Computed effects of mutations in a 74-residue minibinder against an Hsp90 ATPase activator-like domain

The binder covers a surface where a target helix, rich in polar and charged side chains, runs beside strands and loops that expose aromatic residues and glycines. The target is the activator of Hsp90 ATPase homologue 1/2-like C-terminal domain-containing protein from Chloroflexota, possibly only one domain of it. All structures and binding effects reported here are computer predictions; no binder was made or tested in the laboratory.

Target sequence: MSSVAVERSIWIAAPRERVWRAITEADQIMRWWGGDHWEISALEVGGQIKFGDPNDLMIARIAALEPPRRFVIEWPPQEQYHSIAMFTSYVLEEENGGTRLTVTETGFESLPDDIRQQRVEQTARGYAQVLESLKAYLERA
Starting binder sequence: SEEDFKKLRELVKILKEAKKKGIPPETVAKELAKNPEYRKFLEHQAAIFFKQGNFFPKKDRKLLLEFFEEFLKQ

The two are predicted to dock like this:
């Protein structure tokens, strides 16, 4: 099978520092990712990102943090991904007066063979949509 | 987006009503899969669910997961 990771990239007409705040501040994440409950206890390696249904919160962890360039999330077990270990990396690079944001999600090799490619494709579609929302949020005049 | 969440909540309502009538989510998925008009829309909704479904109550997430896992097999 070709790929066991999802990678998507988008260019955003905003300074890297603004993109950084948008992806690391809970009140901003709510505006472009969506959902009505996000909390970040501390912006540091090992910090907790609490999100989801207030009656059944999920807890992700910050696995790496290199402001304003790199942010890595270790996701909690998720039923739609058969509770496999998954990581998402956000990398920000200055490009042409704006920011190139690349998201990479890994862990799909642990999925059952018969659903792995489908989940990779659906996840790629999901990130494409979420990144367009982030771009629209940040490029709003 | 909030519009995408609204559409997923509407799907949950449909699945709950079907379940009250004895029709499980998997059966609804198989029936909708027969109509190609729904394919593109539901593939889009599946992508939203896989990334953003954790914001739904646990019971609703279970209904959606049963539905989408079957739908995407079709």
């Amino acid at each position: 099978m070709s790929s066991v990771a999802v990678e998507r990239s988008i260019w955003i007409a905003a300074p890297r520092e603004r993109v950084w705040r948008a992806i690391t501040e809970a009140d901003q994440i709510m505006r472009w990712w969506g959902g009505d409950h996000w909390e970040i206890s501390a912006l540091e390696v090992g910090g907790q990102i609490k999100f989801g249904d207030p009656n059944d919160l999920m807890i992700a962890r910050i696995a790496a943090l290199e402001p304003p360039r790199r942010f890595v999330i270790e996701w909690p077990p998720q039923e739609q991904y058969h509770s496999i270990a998954m990581f998402t990396s956000y990398v920000l690079e200055e490009e042409n007066g704006g920011t190139r944001l690349t998201v990479t999600e890994t862990g799909f090799e642990s999925l059952p063979d018969d659903i792995r490619q489908q989940r990779v494709e659906q996840t790629a579609r999901g990130y494409a949509q979420v990144l367009e929302s982030l771009k629209a949020y940040l490029e709003r005049a | 987006s909030e519009e995408d969440f609204k559409k997923l909540r509407e799907l949950v309502k449909i699945l709950k009503e079907a379940k009250k009538k004895g029709i499980p989510p998997e059966t609804v998925a198989k029936e909708l899969a027969k109509n190609p008009e729904y394919r593109k829309f539901l593939e889009h909704q599946a992508a939203i669910f896989f990334k953003q479904g954790n914001f739904f109550p646990k019971k609703d997430r279970k209904l959606l997961l049963e539905f989408f896992e079957e739908f995407l097999k079709q």

In the starting model, the binder's third helix supplied most of the contacts. F55 lay against target residues G35, W38, F51 and G52, while Q52 and K51 met W33. Nearer the helix's start, E43 formed a salt bridge with target R125. On the binder's fourth helix, L65 lay on E79 and Q80, E69 paired with R119, and L72 covered Q118 and Q122. Below, "the parent" is the best design so far, to which each trial's mutations were applied.

Trial 1. The mutations were I48L, F55K and F56M. In this variant, the bond with the target was predicted to be weaker than in the parent, which was kept. F55 had rested on G35, W38, F51 and G52; K55 kept only the two glycines. Positions 48 and 56 made little contact before or after. A charged lysine probably suits the aromatic W38 and F51 less well than phenylalanine does.

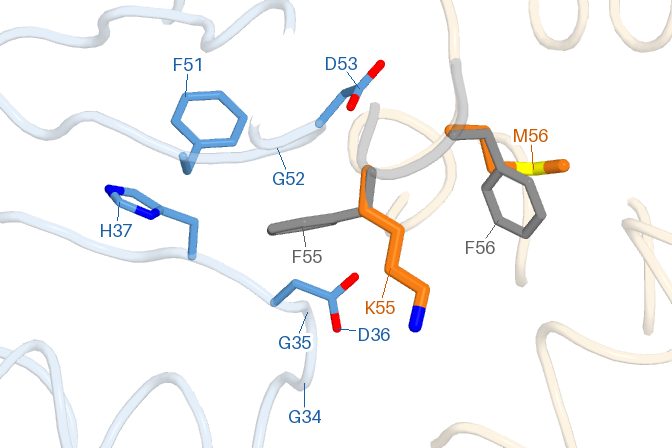
F55K and F56M in the binder near target residues G35, F51, G52 and D53, with old side chains gray, new ones orange and the target's residues blue. Here and below, any dashes link polar atoms that lie close in one sampled model; a bond that most other predictions lack is treated as absent in the text.

Trial 2. With A47D and L65R, the overall complex was modelled as far more loosely bound, and the parent stayed. A47 had touched R125 and made a backbone hydrogen bond to Q122; L65 had covered E79 and Q80. The variant's placement was too uncertain to describe new contacts. Each new charge was opposite to that of a target residue contacted in the parent, so simple charge matching does not explain the loss.

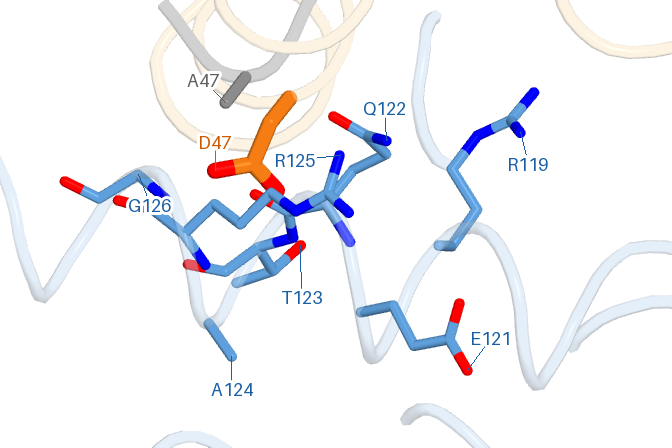
A47D laid onto the earlier design's pose, near target residues Q122 and R125.

Trial 3. Q52Y and L72E were thought to leave this binder less able to bind the target, so neither was retained. Y52 kept the side-chain hydrogen bond to the backbone of W33 and added contact with G34. E72 still covered Q118 and Q122 and gained a salt bridge with R119. A47 lost its backbone hydrogen bond to Q122, but the contacts give no clear reason for the result.

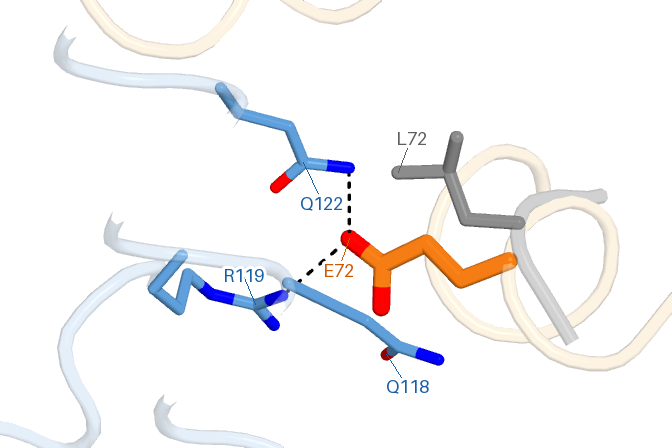
L72E in the binder beside target residues Q118, R119 and Q122.

Trial 4. A46R and F55N together made what was likely a much poorer binder than the parent, which remained in place. A46 had only grazed Q122, whereas F55 had lain against G35, W38, F51 and G52. No dependable pose was obtained for the variant. The small, polar asparagine probably could not replace phenylalanine's nonpolar contact with W38 and F51.

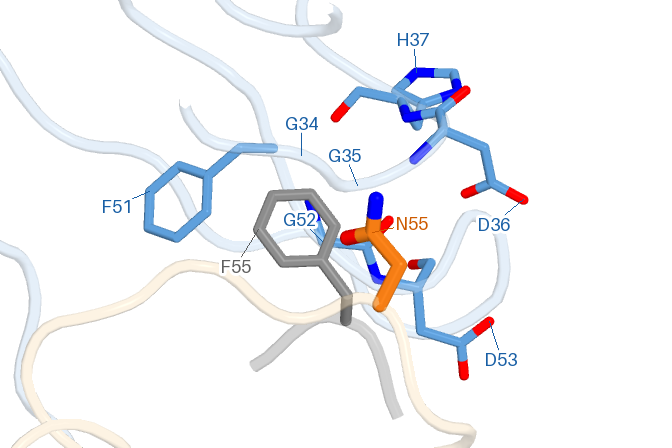
F55N laid onto the earlier design's pose, near target residues G35, F51 and G52.

Trial 5. When E43N, E69A and L72R were introduced, the complex with the target was predicted to be much weaker; the parent was unchanged. E43 and E69 had formed salt bridges with R125 and R119, and E69 also had a hydrogen bond to H82. L72 had covered Q118 and Q122. The new pose was unreliable, but removing two negative charges and adding a positive one probably suited this arginine-bearing surface poorly.

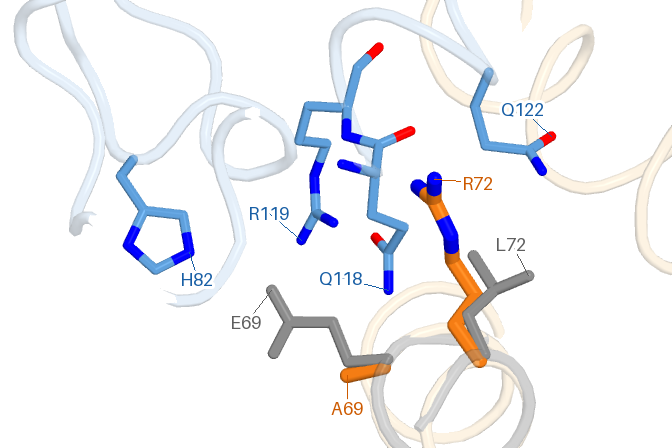
L72R and E69A laid onto the earlier design's pose, near target residues H82, Q118, R119 and Q122.

Trial 6. The mutations were P57N and L65N. In this variant, the bond with the target was predicted to be stronger than in the parent, and both were carried forward. Position 57 stayed at the edge of D53. L65 had covered E79 and Q80, while N65 touched only Q80; F5 also lost its contact with G35. An uncharged polar side chain may suit the polar Q80 better than leucine, though the pair was not separated.

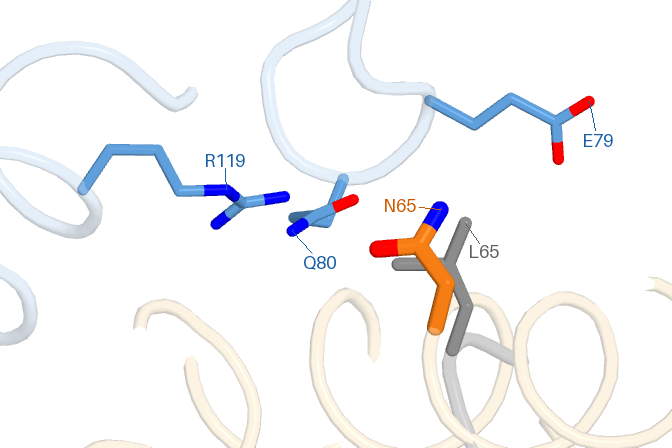
L65N in the binder near target residues E79, Q80 and R119.

Trial 7. With F50Y and Q52F, the overall complex seemed far more loosely bound in the model, and the parent was kept. Y50 retained contact with Q80, R119 and Q122 and added Y81, but its backbone hydrogen bond to Q80 disappeared. F52 lay on W33 and V130. Unlike glutamine, phenylalanine has no polar side-chain group to bond to the backbone of W33, which may have contributed.

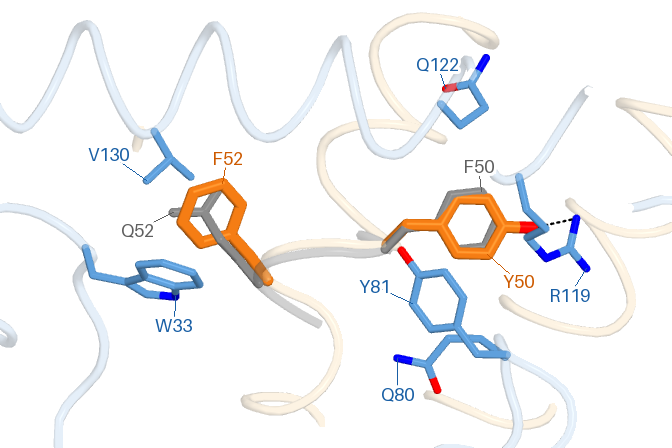
F50Y and Q52F in the binder near target residues W33, Q80, Y81 and V130.

Trial 8. N54G and N65D were thought to leave this binder far less able to bind the target, so the parent stood. N54 had touched F51 and M58 and formed hydrogen bonds with D53 and Q78; G54 made only slight contact there. D65 stayed on Q80 and gained a salt bridge with R119, while F50 lost its contact and backbone bond with Q80. The lost hydrogen bonds may have outweighed the added charge pair.

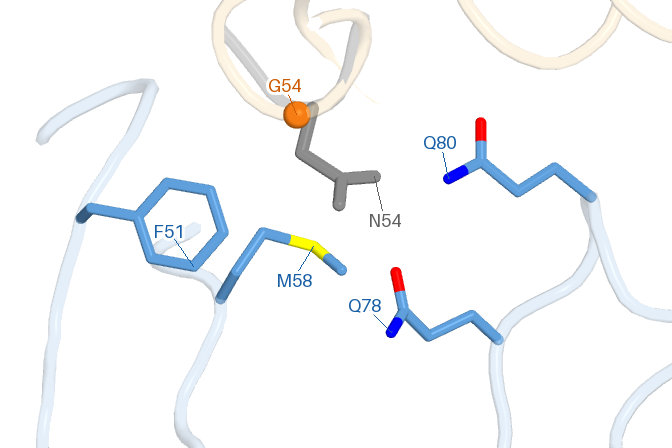
N54G in the binder near target residues F51, M58, Q78 and Q80.

Trial 9. F49I and Q52Y together gave what was likely a much poorer binder than the parent, and neither was kept. F49 had rested on Q80; I49 only brushed Q122. Y52 met G34 but lost the bond to the backbone of W33. Elsewhere, the E43 salt bridge with R125 and the backbone bonds from A47 and F50 vanished, while K51 gained a backbone bond to W33. The net loss of polar contacts probably mattered.

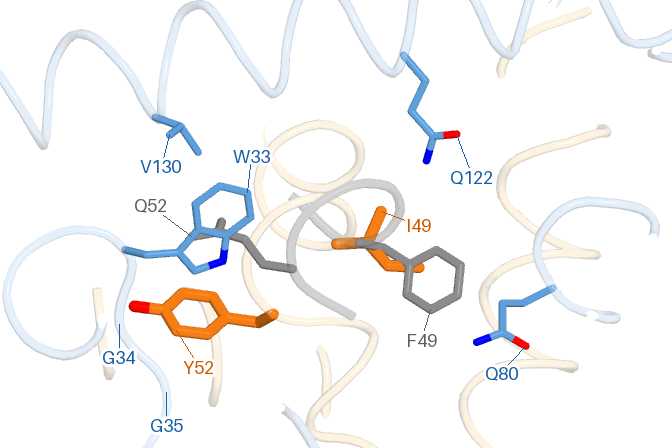
Q52Y and F49I in the binder near target residues W33, G34, Q80 and Q122.

Trial 10. When Q45L, K51V and K73R were introduced, the complex with the target was predicted to be tighter; all three were carried forward. K51 had a salt bridge with E105 and a hydrogen bond to Y127. V51 gave up both, keeping W33, G126 and Y127 and adding T123. R73 gained a salt bridge with D114 and contact with I115, while position 45 had no steady contact either way. Nonpolar valine may suit W33 and Y127, but the mutations' effects cannot be divided.

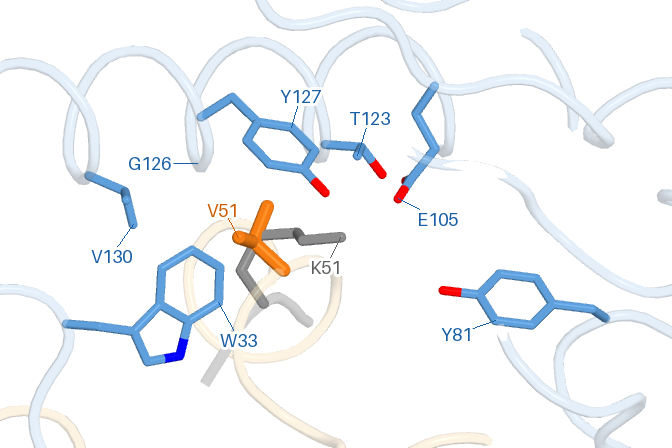
K51V in the binder near target residues W33, E105, T123, G126 and Y127.

Trial 11. The mutations were E69Q and R73A. In this variant, the bond with the target was predicted to be much weaker than in the parent, which was retained. E69 had paired with R119 and touched I115; Q69 instead formed a hydrogen bond to H82. R73 had paired with D114, but A73 only grazed Q118. Losing both salt bridges probably cost more than the new hydrogen bond returned.

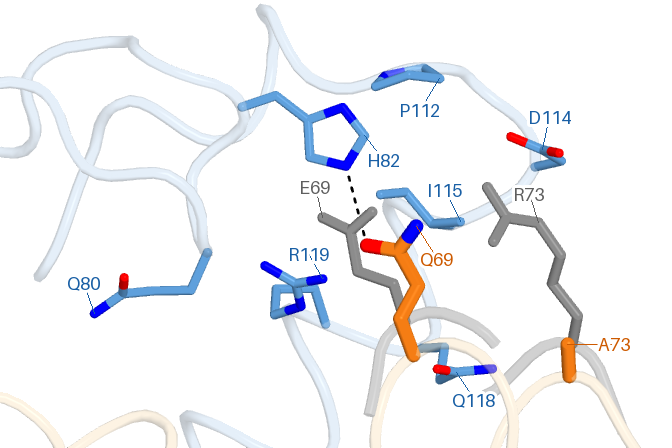
E69Q and R73A in the binder near target residues H82, D114, I115 and R119.

Trial 12. With N57H and R61L, the overall complex seemed more loosely bound in the model, and the parent was unchanged. N57 had a hydrogen bond to D53 and also touched D56; H57 kept only contact with D53. R61 had bonded to Q78, whereas L61 barely reached Q80. K58 gained a salt bridge with D56, but E69 lost its pairing with R119. Leucine's inability to form a side-chain hydrogen bond may have contributed.

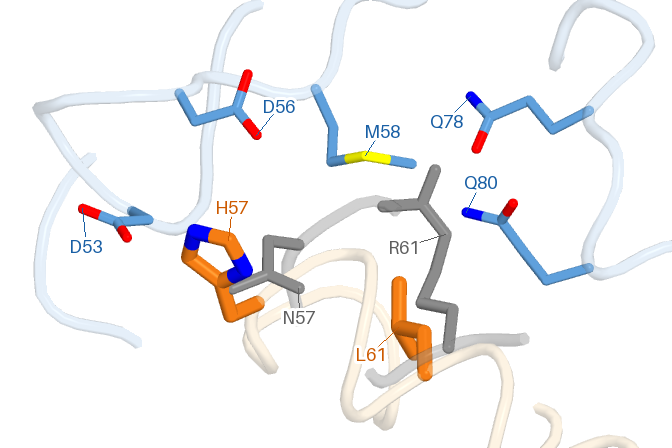
N57H and R61L in the binder near target residues D53, D56, Q78 and Q80.

Trial 13. E69R and R73L were thought to leave this binder far less able to bind the target, so the parent was kept. E69's salt bridge with R119 and contact with I115 gave way to no steady contact from R69. L73 lost the salt bridge with D114 and only skimmed Q118. The new arginine probably suffered from sharing a positive charge with R119.

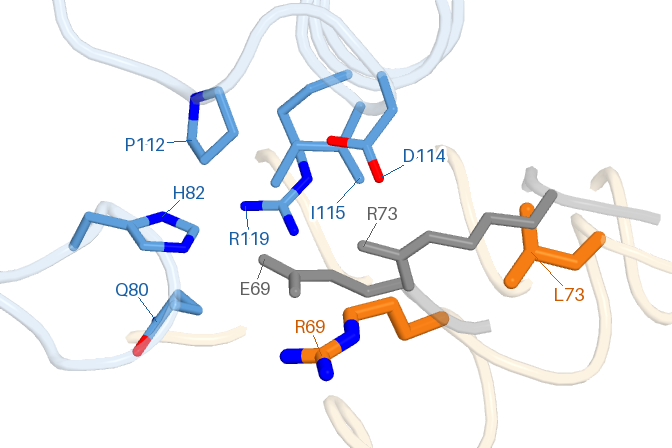
E69R and R73L in the binder near target residues D114, I115 and R119.

Trial 14. N54F and L72Q together gave a binder likely on par with the parent, and neither was carried forward. F54 kept F51 and M58 and added W33 and W38. Q72 held its contacts with I115, Q118 and R119 and gained hydrogen bonds to R119 and Q122. Meanwhile, F50 lost contact with Q122 and T123, and Q52 with W33. These gains and losses may have roughly cancelled.

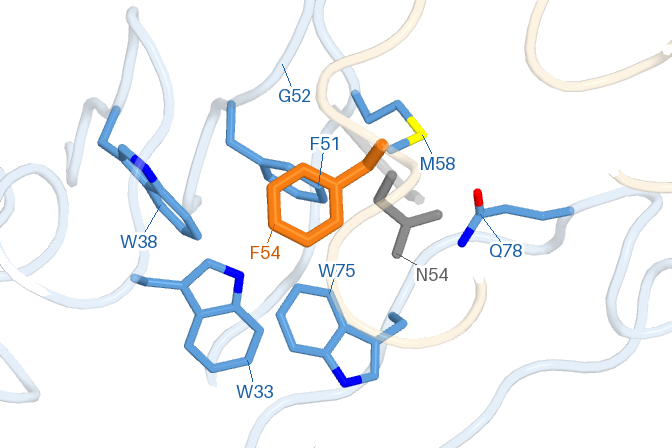
N54F in the binder near target residues W33, W38, F51 and M58.

Trial 15. When V51K and Q52N were introduced, the complex with the target was predicted to be much weaker, and the parent stayed. K51 regained the salt bridge with E105 and the hydrogen bond to Y127, but lost T123. N52 kept a hydrogen bond to W33 without glutamine's packing on W33 and V130. F55 also lost contact with W33 and G34. Asparagine's shorter side chain may explain part of the loss.

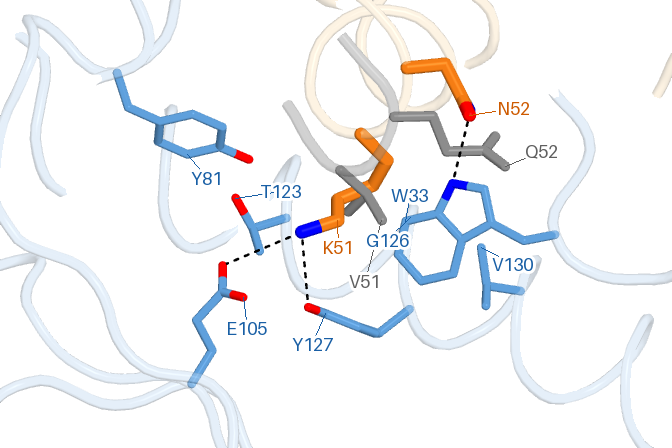
V51K and Q52N in the binder near target residues W33, E105, T123, Y127 and V130.

Trial 16. The mutations were N54G and F55L. In this variant, the bond with the target was predicted to be stronger than in the parent, and both were carried forward. In this parent, N54 touched F51 and M58 but lacked its earlier hydrogen bonds; G54 made only slight contact. L55 kept W33, G34, G35 and F51, giving up W38, G52 and a backbone bond with D53. H44 gained a hydrogen bond to Q129, and R61 moved onto M58. Leucine's nonpolar character probably still suited W33 and F51.

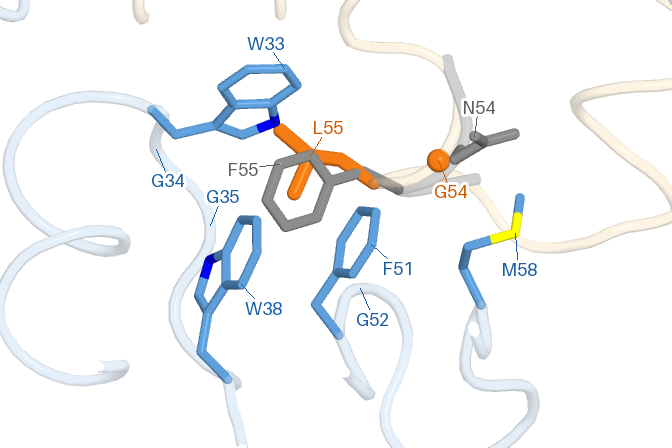
F55L and N54G in the binder near target residues W33, G35, W38, F51 and M58.

The Trial 16 design was the overall best, with predicted binding far better than that of the starting design. It carried Q45L, K51V, N54G, F55L, P57N, L65N and K73R.

Final binder sequence: SEEDFKKLRELVKILKEAKKKGIPPETVAKELAKNPEYRKFLEHLAAIFFVQGGLFNKKDRKLLNEFFEEFLRQ

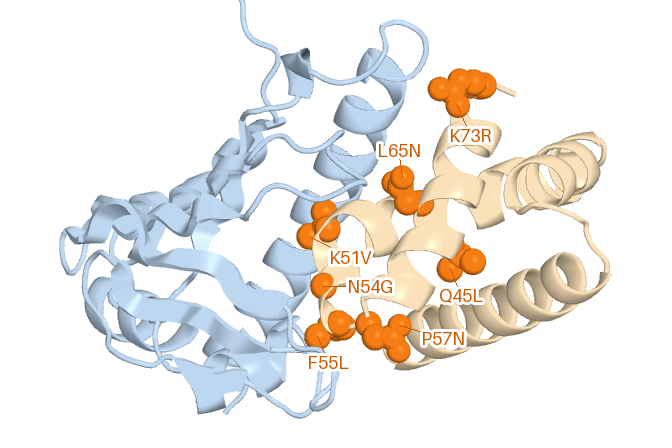
The whole final complex, with the target pale blue, the binder pale orange and the side chains that differ from the start shown as orange spheres.

The predictions favor a binder whose third helix places nonpolar side chains at positions 51 and 55, against W33, F51 and Y127 of the target. Valine at 51 and leucine or phenylalanine at 55 fit this pattern; lysine or asparagine at 55 did not. Glutamine at 52 is worth keeping, since tyrosine, phenylalanine and asparagine all appeared in weaker variants, though always with other mutations. Position 54 depended on context: glycine occurred in both a losing and a winning pair.

On the fourth helix, the predictions favor glutamate at 69, near R119 and H82, and arginine at 73, paired with D114. Replacing both together was costly each time, so their separate shares remain unknown. Asparagine at 65 suits the area around Q80, whereas arginine and aspartate there accompanied large losses. Leucine at 72 is a sound choice; glutamine was tolerated alongside N54F, but charged replacements fell in weaker combinations. Above all, the predictions advise against putting positive charge beside R119, or trading nonpolar contact with the aromatic patch for polar groups. A new salt bridge alone did not ensure a better design.